Engineer: The target is an HTH AsnC-type domain-containing protein from Pseudomonadota: MPSLDRYDRQLLRLLQQDASQSVKQLAEAVNLSTTPCWKRLKRLADEGYIRARVALLDPEKLGLGLSVFVQVKTQRHNNAWLEDFARKVMSFEEVVEFYRMSGEWDYMLRVVVRDIAAYDAFYKRLIASVDGLSDISSNFAMEQIKNTTALPIDY

The starting binder is a nanobody: QVQLQESGGGLVQAGGSLRLSCAASGSLSGFEFLGWYRQAPGKQRELVAAIASNGALYYANSVKGRFTISRDNAANTVYLQMNSLKPEDTAVYYCNVLERLSRIKQENYWGQGTQVTVSS

Backbone model:
Amino acid sequence: MPSLDRYDRQLLRLLQQDASQSVKQLAEAVNLSTTPCWKRLKRLADEGYIRARVALLDPEKLGLGLSVFVQVKTQRHNNAWLEDFARKVMSFEEVVEFYRMSGEWDYMLRVVVRDIAAYDAFYKRLIASVDGLSDISSNFAMEQIKNTTALPIDY
Amino acid sequence: QVQLQESGGGLVQAGGSLRLSCAASGSLSGFEFLGWYRQAPGKQRELVAAIASNGALYYANSVKGRFTISRDNAANTVYLQMNSLKPEDTAVYYCNVLERLSRIKQENYWGQGTQVTVSS
């Protein structure tokens, strides 16, 4: 299995900060000529290290600055229920992260809404669409101190 | 059911202060979130300040350092101290409570609002 070398890691680090840079700019930043840099970038993309190229938006400017961390507990653990629950939760656009958890709680959702009233509206829709929930914990993110998509690539 | 009554609004000169009060008809011990919203003419309602059940505070960027939210559990009252008021703070201010009723039920209560007008 091909491994990432030093240049591959440097390119991925730069792309996580600013993916709008030209191949020439990236090549200069990592001390490669343009052709080898382009070939590496193409390989990294073809091999799936670069999942997508997207814009990162400012949620506060869009009025979507409230994150609620929702933990869910169920007494139903059969596979059919779990698949149906996951399908229903995935249909909510407010849910931007969804994890099956170890420990006391079964699932964790990160829900993004404009305010508490919008969260309550989401909450009611969730309860109406899913049966079998025994407990729900809502933990409001009162301050977002850090939120990054950058992975800690070592080298 | 919890009923909410705001008071303390009025007309004030820019740079002045007002203290808004929100009196609840019952205990606020079961709340998830206590908040103040405001709505200026022609604008969307916005969350101004809030207290979570664990005491954590929220303030909108436009009011940080000027507004202080607090509560008095004995009086079942939430306060908004507004200092260094600006004309852009002119709005109807609403008190809001999100109350947990059971492990999976919650309810959202609103006051009728109090007008704050800041003249230049």

Where does it sit?

Analyst: It covers a target helix bearing Ile116, Asp120 and Tyr123, a strand bearing Asp135, Ile136 and Phe140, and the loop residue Met142, with Glu60 nearby. Numbering runs sequentially along each chain, not by an antibody scheme. Every structure and outcome here is predicted, and none comes from measurement.

Engineer: Binder Tyr58, in CDR2, rests on target Met142, and Arg103, in CDR3, forms a salt bridge with target Asp135. How would binding shift with Y58R/R103K?

Analyst: It is predicted to strengthen, so this mutant becomes the reference. Arg58 keeps the Met142 contact, pairs with target Glu60 and hydrogen-bonds to the target backbone at Gly65 and Ala141. Lys103 touches Asp135 without the salt bridge, and its backbone bonds to that of target Ile136. The added polar links may explain the gain, though neither swap is isolated here.

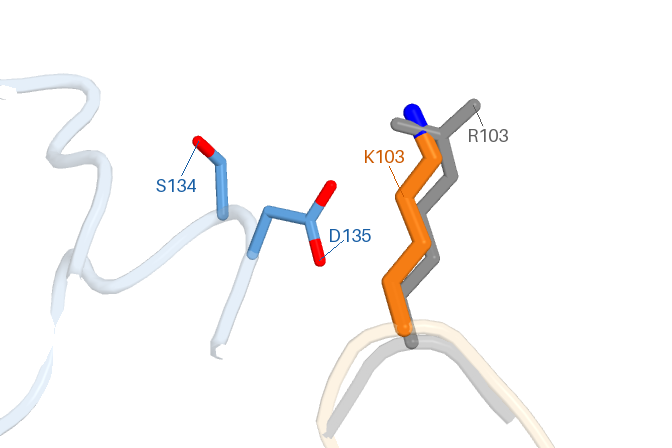
R103K near target Ser134 and Asp135, with the old side chain gray, the new one orange and target residues blue. The close-ups each come from a single predicted structure, whose polar contacts are dashed; the discussion ignores those that don't recur across predictions.

Engineer: Binder Ala50, in CDR2, grazes target Met142, while Leu98, in CDR3, lies against target Ile116 and Phe140. Does A50L/L98K improve or worsen binding?

Analyst: It worsens predicted binding greatly, and no reliable pose emerges. Burying lysine's charge among hydrophobic residues is a plausible cause, but the larger Leu50 could also contribute.

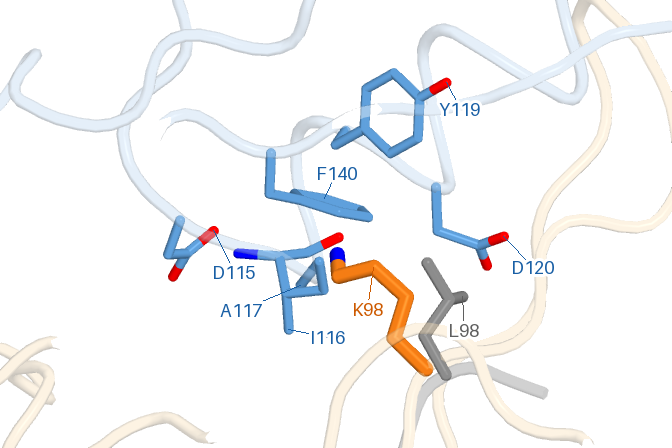
L98K overlaid on the reference pose, near target Ile116, Tyr119, Asp120 and Phe140.

Engineer: In CDR2, Ile51 only brushes target Met142, and Ala56 sits against it. Briefly: I51Y/A56V and binding?

Analyst: Essentially no predicted effect, so the reference stays. Tyr51 remains marginal and Val56 still meets Met142, so the added bulk apparently finds nothing new to hold.

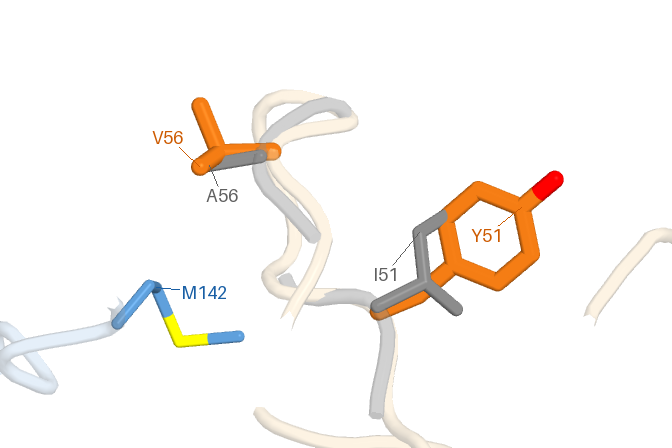
I51Y/A56V beside target Met142.

Engineer: Binder Leu98 contacts target Ile116 and Phe140, and Lys103 contacts target Asp135 and Ile136. Rate L98H/K103Y: helps, hurts, or neutral?

Analyst: It hurts badly in the prediction, leaving the binder's placement uncertain. Polar histidine may suit that hydrophobic patch poorly, although its effect cannot be separated from replacing a positive charge beside Asp135 with a ring.

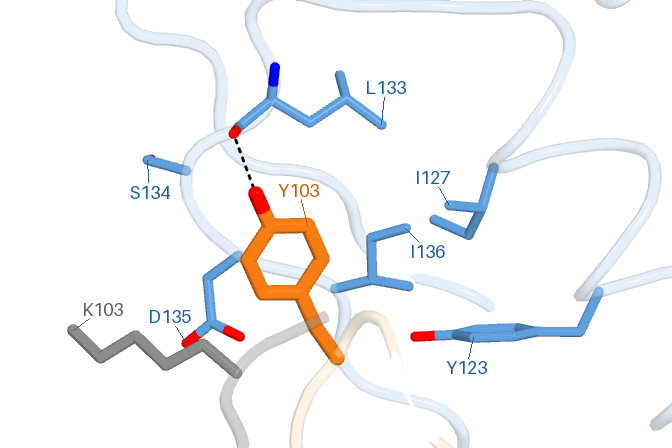
K103Y with target Tyr123, Ile127 and Leu133 through Ile136.

Engineer: Binder Asn96, in CDR3, only just reaches target Ile116. What does N96W do to affinity?

Analyst: It lowers predicted affinity sharply. There is no trustworthy pose to read contacts from, but tryptophan may simply be too large for the space.

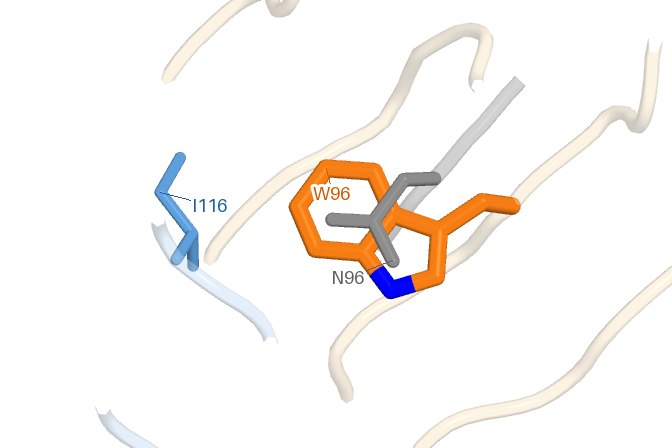
N96W beside target Ile116.

Engineer: Binder Leu57, in CDR2, makes glancing contact with target Met142. How would binding shift with L57V?

Analyst: It is not expected to shift, and the swap is not kept. Val57 is just as peripheral, which probably explains the tolerance. Binder Leu98 gains contact with target Asp120, to no evident benefit.

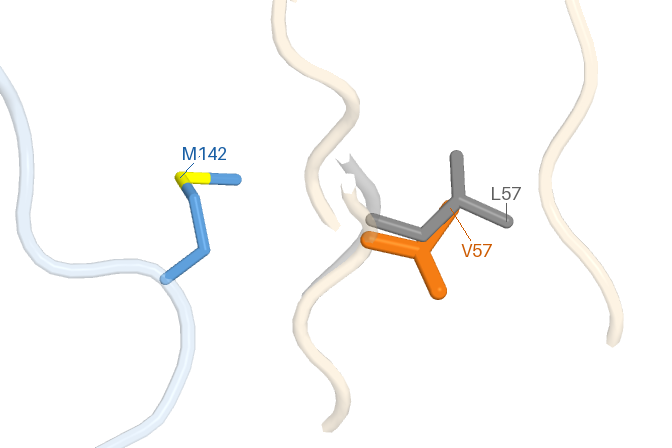
L57V beside target Met142.

Engineer: With binder Leu57 skimming target Met142 and Leu98 against target Ile116 and Phe140, does L57N/L98I improve or worsen binding?

Analyst: It worsens modelled binding. Asn57 stays marginal, while Ile98 holds Ile116 but loses Phe140. A hydrogen bond from binder Gln44 to target Arg114 also goes. Isoleucine branches closer to the backbone and may lack leucine's reach, though Asn57 could share the blame.

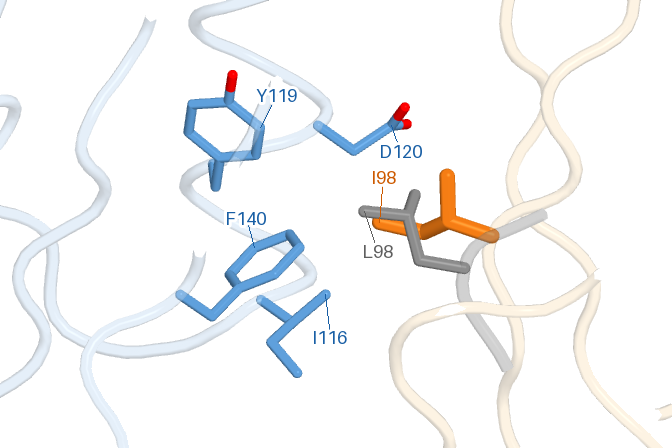
L98I among target Ile116, Tyr119, Asp120 and Phe140.

Engineer: Binder Arg58 engages target Glu60, Gly65, Ala141 and Met142. Briefly: R58I and binding?

Analyst: It severely impairs predicted binding, and the complex has no dependable arrangement. Isoleucine's side chain offers neither a salt bridge nor hydrogen bonds, which suggests that arginine's polar network anchors this end of the interface.

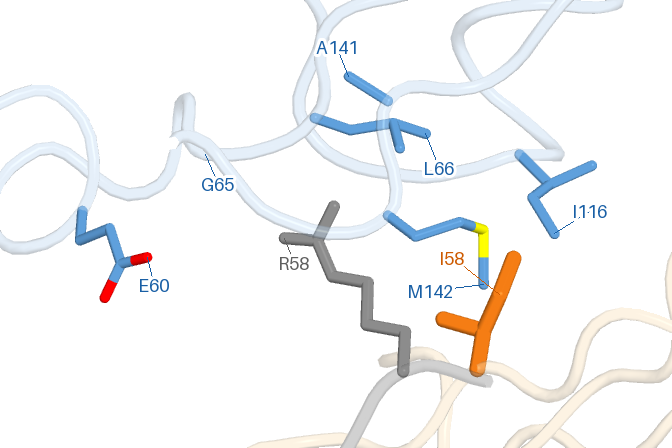
R58I with target Glu60, Gly65, Ala141 and Met142.

Engineer: Binder Arg100, in CDR3, pairs with target Asp135 and hydrogen-bonds to the backbone of target Ile136. Rate R100L: helps, hurts, or neutral?

Analyst: It is predicted to hurt a great deal. Leu100 makes no consistent contact with the target, probably because a carboxylate and a polar backbone offer little to a hydrocarbon side chain.

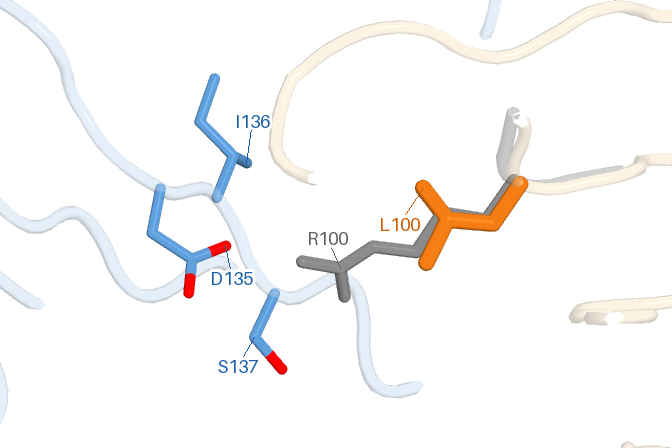
R100L near target Asp135, Ile136 and Ser137.

Engineer: Binder Ile104, in CDR3, lies against target Asp135 and Ile136, and its backbone hydrogen-bonds to target Tyr123. What does I104L do to affinity?

Analyst: It raises computed affinity, and this mutant becomes the reference. Leu104 keeps Asp135 and Ile136 and adds target Ile127, Leu133 and Ser134. The Tyr123 bond goes, as does binder Arg100's bond to Ile136. Moving the branch outward seems to fill the space between helix and strand well enough to outweigh both losses.

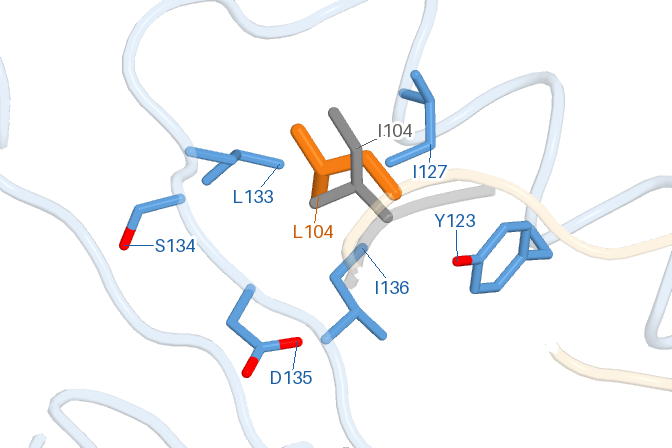
I104L among target Tyr123, Ile127 and Leu133 through Ile136.

Engineer: Binder Lys103 leans on target Asp135. How would binding shift with the reversal K103R?

Analyst: Predicted binding holds steady, so lysine stays. Arg103 touches Asp135 and makes a backbone hydrogen bond with target Ile136. The two positive residues look interchangeable, which suggests that Y58R drives the first mutant's gain.

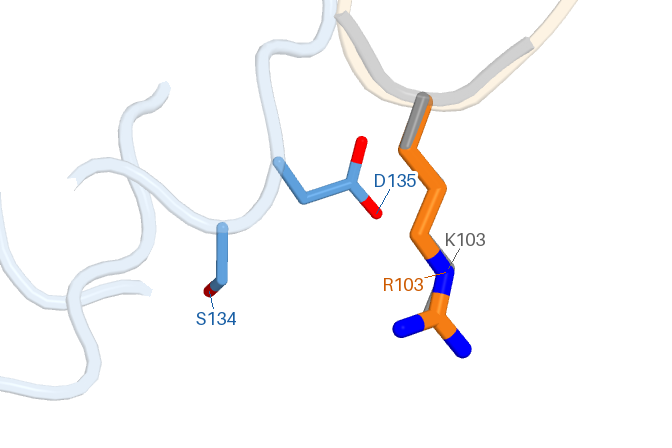
K103R near target Ser134 and Asp135.

Engineer: Binder Asn96 brushes target Ile116, while Gln106, also in CDR3, hydrogen-bonds to target Asp120 and rests on target Tyr123. Does N96Y/Q106L improve or worsen binding?

Analyst: It worsens it in the prediction. Tyr96 settles against Ile116, and Leu106 keeps Tyr123 but cannot bond to Asp120. Elsewhere, binder Tyr37 and Leu104 gain hydrogen bonds, while Tyr37, Leu98 and Asn108 lose packing against target Ile116, Tyr119 and Asp120, respectively. The pair may unsettle the fit along the helix, with neither swap clearly responsible.

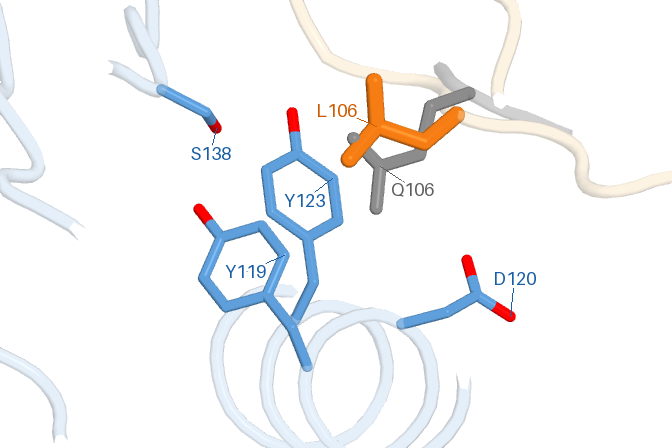
Q106L with target Tyr119, Asp120, Tyr123 and Ser138.

Engineer: Binder Arg58 pairs with target Glu60, bonds to the Gly65 and Ala141 backbone and touches Met142. Binder Leu104 nestles among target Ile127 and Leu133 through Ile136. Briefly: R58D/L104M and binding?

Analyst: It greatly impairs predicted binding. Asp58 retains only Met142, whereas Met104 keeps all of leucine's partners. Binder Phe33 and Ala56 also lose target Met142, and Leu98 loses target Asp120. The charge reversal is the likelier cause, since it removes arginine's polar links and puts an acid near Glu60, but a cost from methionine cannot be excluded.

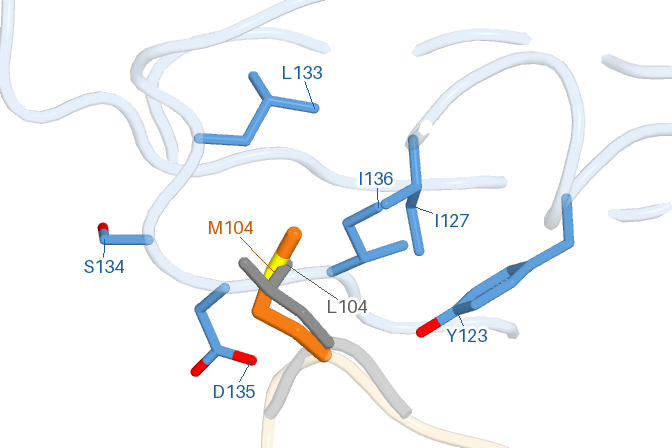
L104M among target Tyr123, Ile127 and Leu133 through Ile136.

Engineer: Binder Phe33, in CDR1, contacts target Ile116, Phe140 and Met142, and Gln106 meets target Asp120 and Tyr123. Rate F33W/Q106H: helps, hurts, or neutral?

Analyst: It helps predicted binding, and both swaps enter the reference. Trp33 keeps its partners and also reaches target Leu66. His106 stays on Tyr123 without the Asp120 bond. Binder Tyr37 gains a hydrogen bond to the Ile116 backbone, and binder Glu107 a salt bridge with target Lys124. The larger ring plausibly covers the hydrophobic patch better, but the credit belongs to the pair.

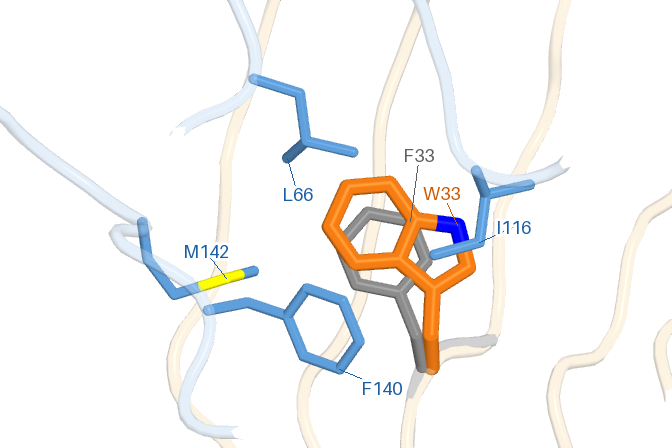
F33W with target Leu66, Ile116, Phe140 and Met142.

Engineer: Binder Ala50 scarcely reaches target Met142, while Lys103 touches target Asp135 and shares a backbone hydrogen bond with target Ile136. What does A50I/K103N do to affinity?

Analyst: It lowers predicted affinity, so the reference stands. Ile50 presses against Met142, but binder Trp33 loses that contact, and Leu98 loses target Tyr119. Asn103 keeps lysine's contacts and adds a hydrogen bond to the backbone of target Ser134. Ile50 may crowd Trp33, or the positive charge beside Asp135 may be missed; this mutant cannot separate the two.

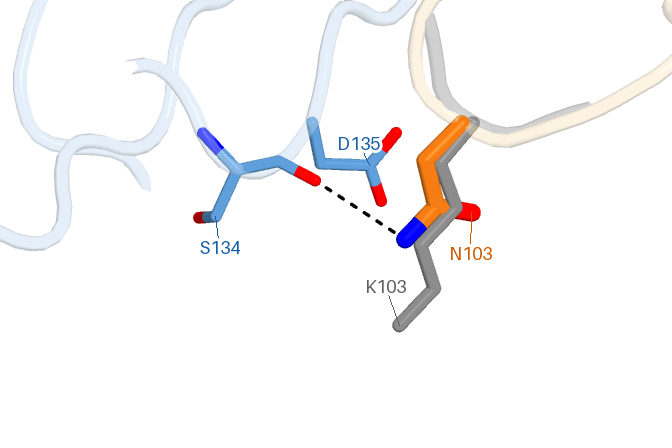
K103N near target Ser134 and Asp135.

Engineer: Which design comes out best overall?

Analyst: The one carrying F33W/Y58R/R103K/I104L/Q106H: QVQLQESGGGLVQAGGSLRLSCAASGSLSGFEWLGWYRQAPGKQRELVAAIASNGALRYANSVKGRFTISRDNAANTVYLQMNSLKPEDTAVYYCNVLERLSKLKHENYWGQGTQVTVSS

It is predicted to bind far better than the starting nanobody, with moderate confidence in the modelled interface.

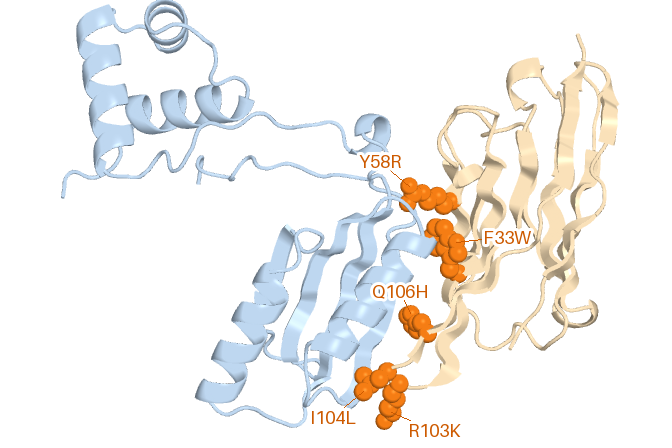
The whole final complex, with the target pale blue, the binder pale orange and the side chains that differ from the start as orange spheres.

Engineer: So what does this target want from a binder?

Analyst: The predictions favor well-fitted hydrophobic side chains flanked by positive charges. Binder Trp33 and Leu98 cover the target patch around Ile116 and Phe140, with tryptophan's benefit seen only together with His106 against target Tyr123. At binder position 104, leucine is favored over isoleucine, apparently because it reaches target Ile127 and Leu133. On one flank, binder Arg58 ties into target Glu60 and the nearby backbone. On the other, binder Arg100 pairs with target Asp135, and either lysine or arginine serves at 103.

The clearest things to avoid are trading Arg58 or Arg100 for an aliphatic residue and putting tryptophan at 96. Paired swaps also argue, less directly, against an acid at 58, a polar, charged or beta-branched residue at 98, extra bulk at 50 and losing the charge at 103. Binder positions 51, 56 and 57 tolerate some change but show no predicted gain.